Interviewer: An exposed phenylalanine sits on a strand of our target, the ubiquitin-like protein FUBI, and a nanobody is modelled against it.

The target sequence is MQLFVRSRELHTLEVSGLETVAQIKAHVASLEGLTPEDKVVLLAGSPLQDEATLGQCGVEALTTLEVVGRMLEVGKRKMDRERRV

The starting nanobody is QVQLVESGGGSVQAGGSLRLSCAASGYTSSLILMGWFRQAPGKEREGVAALFTDSGKPYYADSVKGRFTVSLDNAKNTVYLQMNSLKPEDTALYYCAALDADGYGTDPRTGWDYWGQGTQVTVSA

Predicted complex (target, then binder):
Amino acid sequence: MQLFVRSRELHTLEVSGLETVAQIKAHVASLEGLTPEDKVVLLAGSPLQDEATLGQCGVEALTTLEVVGRMLEVGKRKMDRERRV
Amino acid sequence: QVQLVESGGGSVQAGGSLRLSCAASGYTSSLILMGWFRQAPGKEREGVAALFTDSGKPYYADSVKGRFTVSLDNAKNTVYLQMNSLKPEDTALYYCAALDADGYGTDPRTGWDYWGQGTQVTVSA
Repeated sequence: MQLFVRSRELHTLEVSGLETVAQIKAHVASLEGLTPEDKVVLLAGSPLQDEATLGQCGVEALTTLEVVGRMLEVGKRKMDRERRV
Repeated sequence: QVQLVESGGGSVQAGGSLRLSCAASGYTSSLILMGWFRQAPGKEREGVAALFTDSGKPYYADSVKGRFTVSLDNAKNTVYLQMNSLKPEDTALYYCAALDADGYGTDPRTGWDYWGQGTQVTVSA
């Protein structure tokens, strides 16, 4: 299945759902020429555990994930949630 | 803000075809993906098809590959879903969705930013 990952740019990944969040983070960092340190993977503002598989997180085809700096993730998620309604 | 308005839903017999349209308006210049999700009664909303707005490169859920085609008319900011060889299991409320380059992933299930109200597709046996 394919999913999208927003980081410095938008990436399209082919995945099985058996990959861990850590593996996705590392793959995206490699595509951008960066290391995955101090990064968090979010689904709609909610951080995913690095050890969880995509399947365990309920990630489905065409889902968009986000990779952000750990310090930025809290402020961005709170502001977004307050504006959604 | 971006508004998405779907049209083209309806009832059709199995094996038939429908074409959905989704017109985008408002501040559309920062949209990077547009696409279609669907939700059948008693099921979670699922991704159907998407494309990049700059290249038109399409992506499909496995359940619709070879039957559905997503396309974009940039001049009209309108994305289409051509649905062929329809099956009863394609019956659902079909939503247009868009991803903003500057967005935060406002939908908690999918991470997409903007949504239409949905258009019903019903496929009878």

How does the nanobody meet that ring?

Designer: Its Leu33, Ala50, Phe52, Tyr59 and Trp112 gather around the ring, FUBI's Phe4, while its CDR3 reaches FUBI's Arg6 and Thr64. Numbering runs sequentially along each chain, without an antibody scheme. Every structure and outcome here is computed, and nothing is measured.

Interviewer: Binder Leu99, in CDR3, rests against FUBI's Leu10 and Thr64. Does L99F make a better predicted binder?

Designer: No, a worse one. The mutant has no reliable pose, so I can only suspect that the ring is too bulky. Leucine stays.

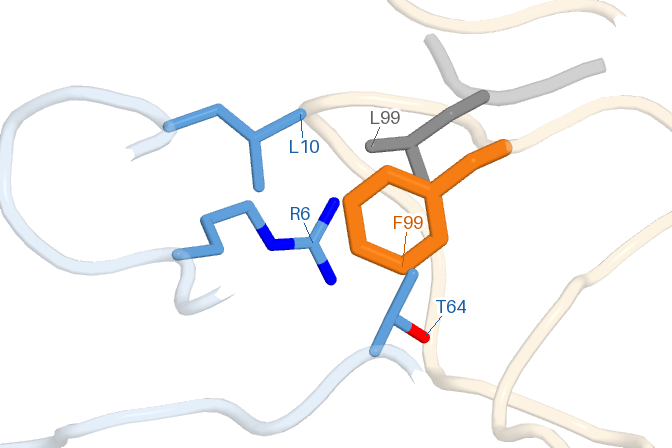
L99F beside FUBI's Arg6, Leu10 and Thr64, with the old side chain gray, the new one orange and target residues blue. Only one of the repeated predictions is pictured each time, with dashes for its possible hydrogen bonds; only those that persist from model to model count as bonds in the text.

Interviewer: CDR3's Tyr104 grazes FUBI's Gly45, Glu66, Lys76, Met79 and Arg83. If the parent sequence acquires Y104L, which way would predicted binding move?

Designer: Probably nowhere. The leucine makes a backbone hydrogen bond to Arg77 in FUBI's C-terminal tail, apparently trading one marginal contact for another. The edit isn't kept.

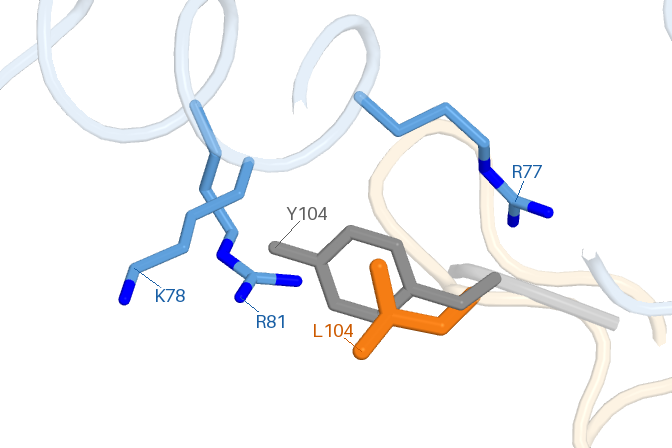
Y104L near FUBI's Arg77, Lys78 and Arg81, with the old binder laid onto the new pose.

Interviewer: Also in CDR3, Asp100 has a backbone hydrogen bond to FUBI's Arg6, and Gly105 brushes FUBI's Ala44. Good or bad for predicted binding: D100N/G105A?

Designer: Good, and both edits enter the parent sequence. Asn100 keeps the bond, and Ala105 settles against Ala44. The added methyl may fill a small gap, though I can't separate its effect from the lost charge.

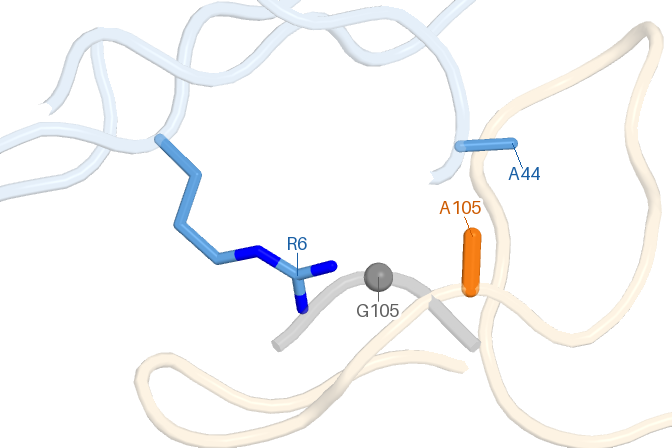
G105A with FUBI's Arg6 and Ala44.

Interviewer: CDR1's Leu33 lies on FUBI's Phe4 and Leu10, while CDR3's Asp102 has no lasting contact. Does L33P/D102E improve predicted binding?

Designer: No, it is far worse, and we drop it. No dependable pose emerges. Proline could distort the backbone and remove hydrophobic cover from Phe4, but the pair doesn't isolate it.

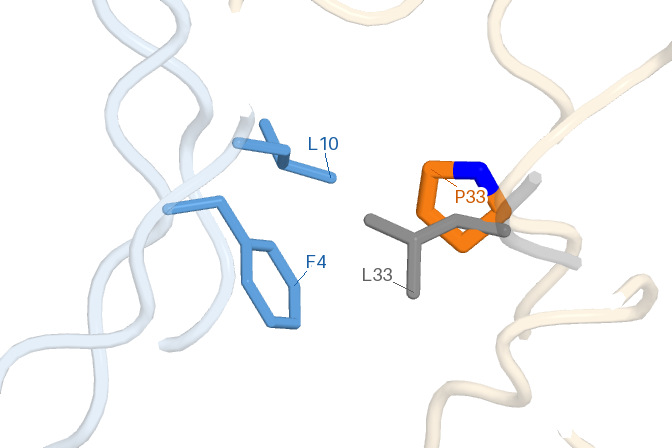
L33P with FUBI's Phe4 and Leu10.

Interviewer: CDR2's Phe52 also lies on FUBI's Phe4 and Leu10. With F52K, where would predicted binding go?

Designer: Upward, most likely, and by a lot. Lys52 still leans on Leu10 and adds a hydrogen bond to FUBI's Thr12, as binder Tyr59 also does in this model. Lysine seems to suit this boundary, offering carbons to the leucine and an amine to the threonine. It joins the parent sequence.

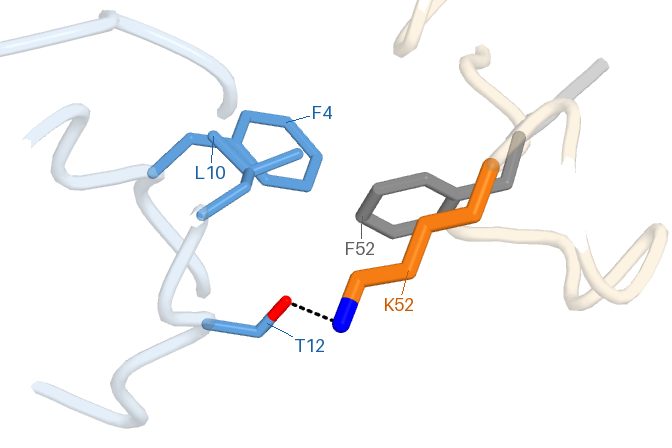
F52K with FUBI's Phe4, Leu10 and Thr12.

Interviewer: In CDR3, Asp107 skims FUBI's Ala44, and Gly111 skims its Arg6, Leu43, Ala44 and Thr64. Is D107E/G111S good or bad in the predictions?

Designer: Bad, so neither edit stays. Glu107 remains peripheral. Ser111 presses against Thr64 and hydrogen-bonds to its backbone, but binder Thr110 loses its own backbone-to-backbone bond there. The serine may be displacing a better interaction.

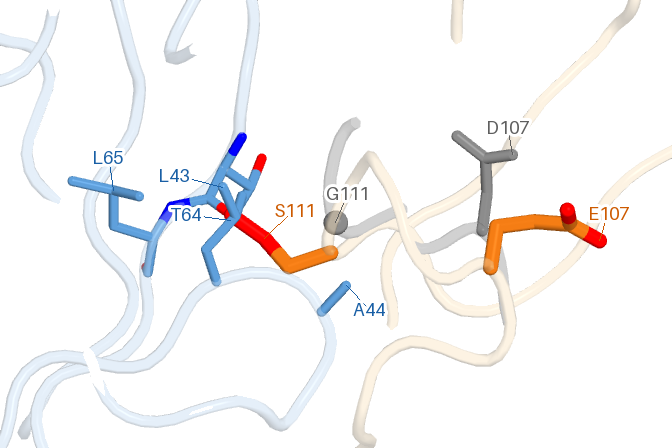
D107E/G111S with FUBI's Leu43, Ala44, Thr64 and Leu65.

Interviewer: CDR2's Ala50 sits against FUBI's Phe4, and binder Tyr104 now rests on FUBI's Lys76 and Met79. Is A50R/Y104Q a better predicted binder?

Designer: No, a far worse one, with no trustworthy pose. Arginine probably can't fit where a methyl meets Phe4, although this mutant alone can't assign the blame. The parent sequence stands.

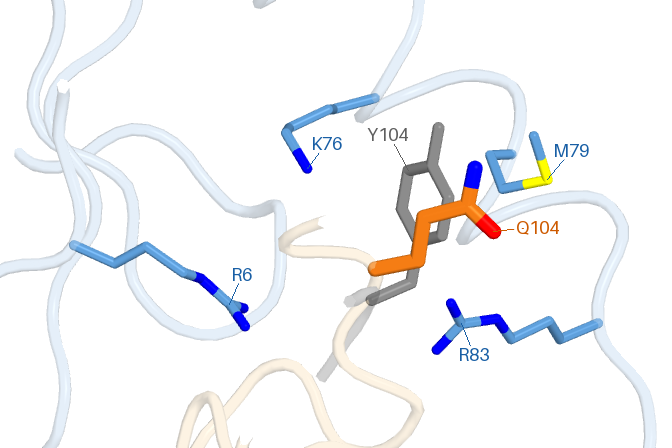
Y104Q near FUBI's Arg6, Lys76, Met79 and Arg83, with the mutant laid onto the earlier pose.

Interviewer: CDR2's Lys57 has no steady contact with FUBI. Suppose we make K57E: which way does predicted binding move?

Designer: It most likely stays flat. The glutamate finds no partner either, so the charge reversal presumably happens too far from the target to matter. Lysine stays.

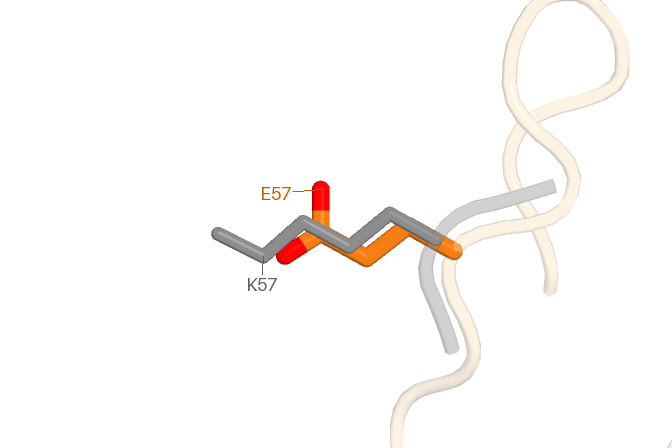
K57E, with no target residue close enough to draw.

Interviewer: Binder Tyr104 still lies on FUBI's Lys76 and Met79, and binder Asp107 skims its Ala44. Good or bad for predicted binding: Y104Q/D107H?

Designer: Good, and both carry forward. Gln104 leaves the tail and only brushes FUBI's Arg6, while His107 stays lightly against Ala44. Those contacts don't explain the gain. Since Gln104 is tolerated here, A50R becomes the likelier cause of the earlier loss.

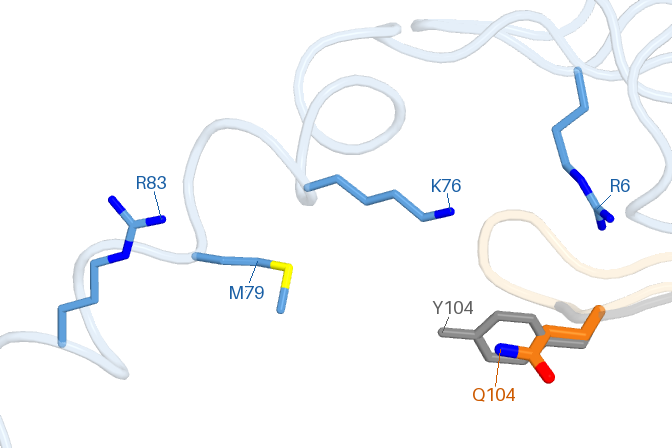
Y104Q with FUBI's Arg6, Lys76, Met79 and Arg83.

Interviewer: CDR3's Gly103 hydrogen-bonds through its backbone to FUBI's Arg6. Does G103M make a better predicted binder?

Designer: No, a worse one, and it isn't kept. Methionine reaches FUBI's Glu66, Val68 and Lys76, but the bond to Arg6 disappears. Glycine may allow a backbone shape that a side chain disturbs.

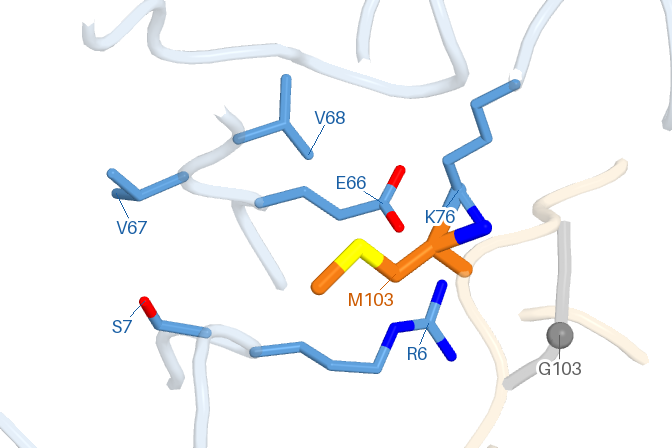
G103M near FUBI's Arg6, Glu66, Val68 and Lys76, with the old binder laid onto the new pose.

Interviewer: CDR2's Tyr59 spans FUBI's Gln2, Phe4 and Thr12, and binder Leu99 now contacts its Arg6 and Thr64. Where would Y59I/L99D send predicted binding?

Designer: Downward, most likely, and sharply, so we discard it. Ile59 keeps those neighbours and adds FUBI's Leu62, while Asp99 forms a salt bridge with Arg6. But binder Lys52 shifts from Thr12 to FUBI's Leu10, and binder Gly103 loses its Arg6 bond. The salt bridge apparently can't repay that rearrangement, whichever edit causes it.

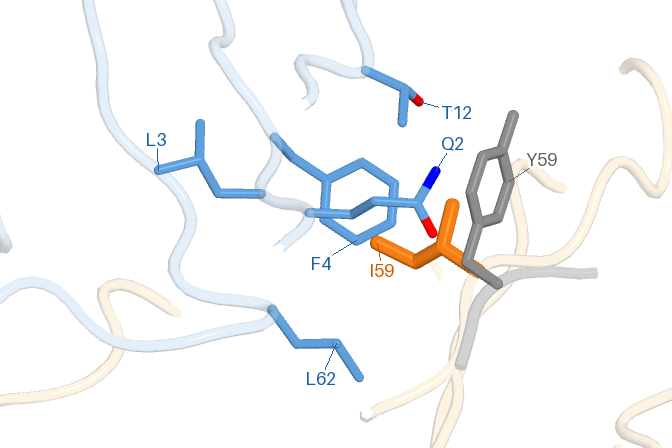
Y59I with FUBI's Gln2, Phe4, Thr12 and Leu62.

Interviewer: CDR3's Trp112 sits against FUBI's Phe4 and hydrogen-bonds to its Thr64 and the backbone of its Leu62. Is W112R predicted to be good or bad?

Designer: Very bad, so tryptophan stays. The pose shifts, and the arginine merely grazes FUBI's Arg6. Binder Gly103, Ala105 and Thr110 lose their holds on Arg6, Ala44 and Thr64, respectively. The indole, combining a flat hydrophobic face with a hydrogen-bond donor, probably anchors the whole loop.

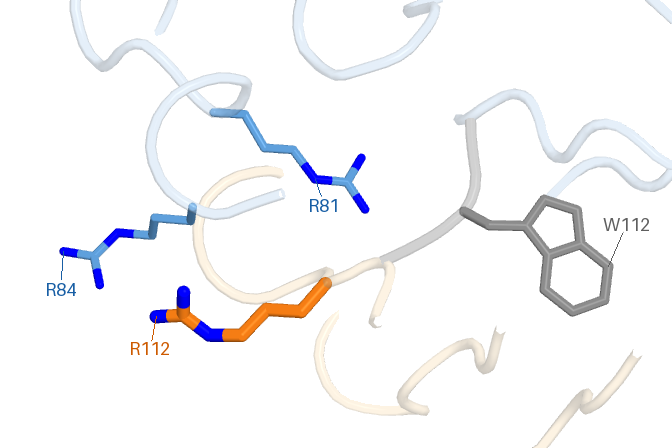
W112R near FUBI's Arg81 and Arg84, with the old binder laid onto the new pose.

Interviewer: Back to binder Gly103 and its backbone bond to FUBI's Arg6. Does G103Y improve the predicted binding?

Designer: No, it weakens it, and glycine stays. Tyrosine lies against FUBI's Arg6 and Glu66 and hydrogen-bonds to its Gly45 backbone. Binder Asp102 takes over the backbone bond to Arg6, and the binder's framework Glu44 comes near FUBI's Glu60. Accommodating the ring seems to rearrange the loop, and those like charges may add a cost.

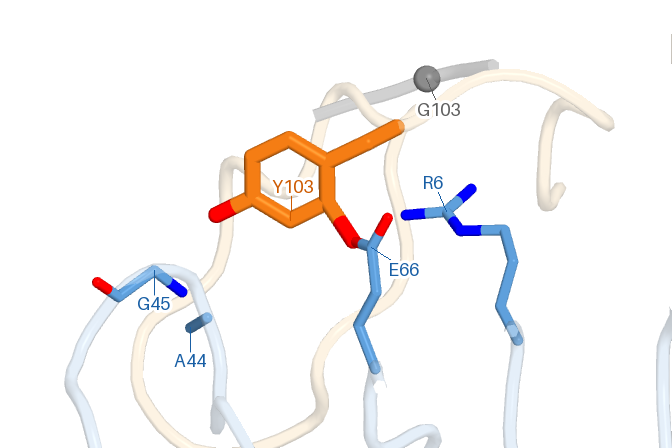
G103Y near FUBI's Arg6, Ala44, Gly45 and Glu66, with the old binder laid onto the new pose.

Interviewer: CDR1's Ile32 touches FUBI's Leu10, and binder Gly103 retains its Arg6 bond. If the parent sequence acquires I32L/G103W, what happens to predicted binding?

Designer: It most likely falls a long way, so neither is kept. Leu32 still touches Leu10. Trp103 contacts FUBI's Arg6, Gly45, Glu66 and Lys76 and hydrogen-bonds to Glu66, yet lacks glycine's backbone bond. That echoes the methionine and tyrosine mutants, though I32L may contribute.

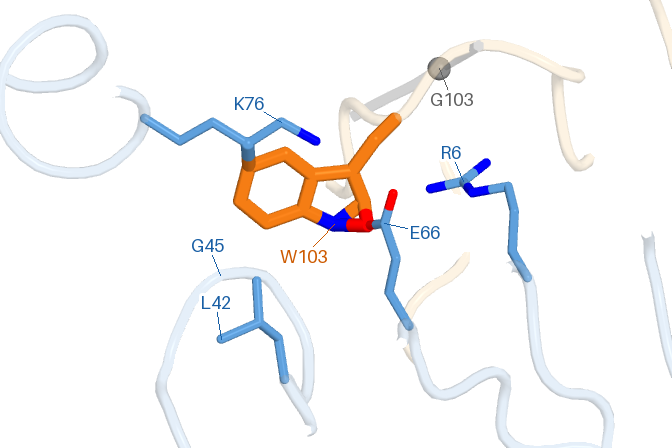
G103W near FUBI's Arg6, Gly45, Glu66 and Lys76, with the old binder laid onto the new pose.

Interviewer: Binder Leu33 covers FUBI's Phe4 and Leu10, and binder Gln104 brushes its Arg6. Good or bad for predicted binding: L33N/Q104Y?

Designer: Bad, and the parent sequence stands. Asn33 hardly reaches either partner, Tyr104 returns to FUBI's Lys76, Met79 and Arg83, and binder Leu99 comes off Arg6. A short polar residue probably suits the hydrophobic patch poorly, but this also undoes half of an earlier favorable pair.

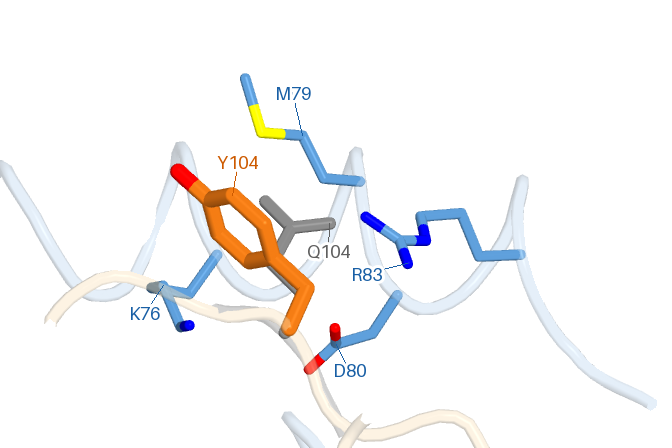
Q104Y near FUBI's Lys76, Met79 and Arg83, with the old binder laid onto the new pose.

Interviewer: Binder Tyr59 lies across FUBI's Gln2, Phe4 and Thr12, and binder Gly111 skims its Arg6, Leu43, Ala44 and Thr64. Does Y59R/G111N give a better predicted binder?

Designer: No, a far worse one, which we drop. Arg59 keeps the same neighbours and Asn111 meets FUBI's Thr63. However, the binder loses the Lys52 bond to Thr12, the Gly103 bond to Arg6 and the Ala105 contact with Ala44. Both CDR2 and CDR3 seem unsettled, and either edit could be responsible.

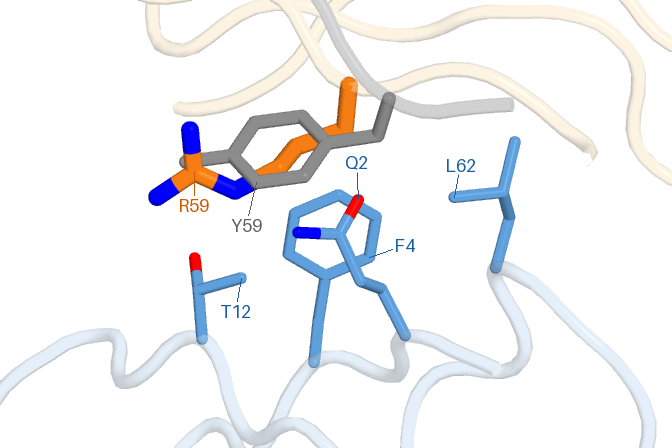
Y59R with FUBI's Gln2, Phe4, Thr12 and Leu62.

Interviewer: Take binder Tyr59 alone, over those same Gln2, Phe4 and Thr12. Which way would Y59E move predicted binding?

Designer: Downward, most likely, and steeply, with no convincing pose. Glutamate would put a charge beside Phe4 and remove a broad ring. Together with the isoleucine and arginine mutants, that suggests the aromatic shape matters. Tyrosine stays.

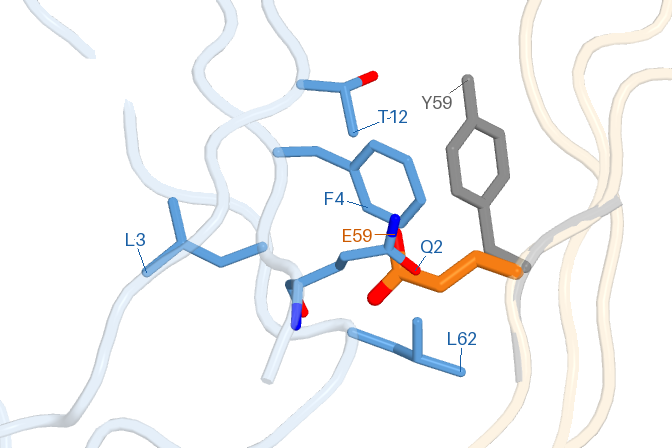
Y59E near FUBI's Gln2, Phe4, Thr12 and Leu62, with the mutant laid onto the earlier pose.

Interviewer: Which design comes out best?

Designer: The one carrying F52K/D100N/Y104Q/G105A/D107H. It is predicted to bind far better than the start, with a confidently modelled interface.

Its sequence is QVQLVESGGGSVQAGGSLRLSCAASGYTSSLILMGWFRQAPGKEREGVAALKTDSGKPYYADSVKGRFTVSLDNAKNTVYLQMNSLKPEDTALYYCAALNADGQATHPRTGWDYWGQGTQVTVSA

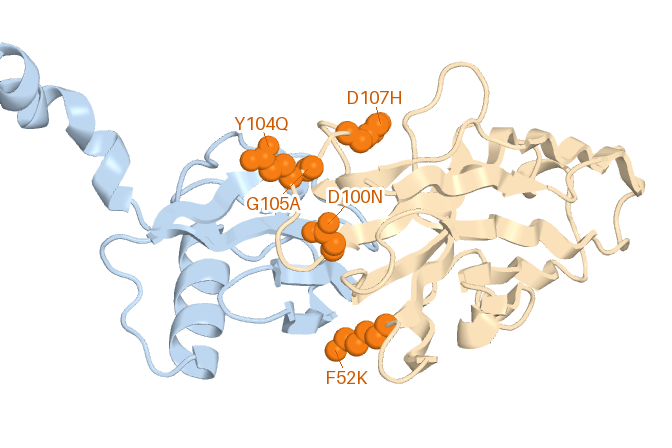
The final complex, with FUBI pale blue, the binder pale orange and side chains that differ from the start as orange spheres.

Interviewer: So what does FUBI want from a binder?

Designer: The predictions favor close-fitting cover around its Phe4 and Leu10, supplied by the binder's aliphatic Ile32 and Leu33, small Ala50, and aromatic Tyr59 and Trp112. Binder Lys52 adds a hydrogen bond to FUBI's Thr12, and framework Phe37 meets FUBI's Leu62.

In CDR3, they favor leucine at 99 and a backbone that keeps its hydrogen bonds: Asn100 and Gly103 to FUBI's Arg6, and Thr110 to FUBI's Thr64. Binder Asp113 provides a salt bridge to Arg6, and Ala105 fits against FUBI's Ala44. The support for Asn100, Gln104, Ala105 and His107 comes only from paired edits.

They disfavor charged replacements for Tyr59 or Trp112, bulk at binder position 103 and, less certainly, larger side chains at 50 and 111 or proline and asparagine at 33. Extra contacts tend not to help when they cost the existing hydrogen bonds.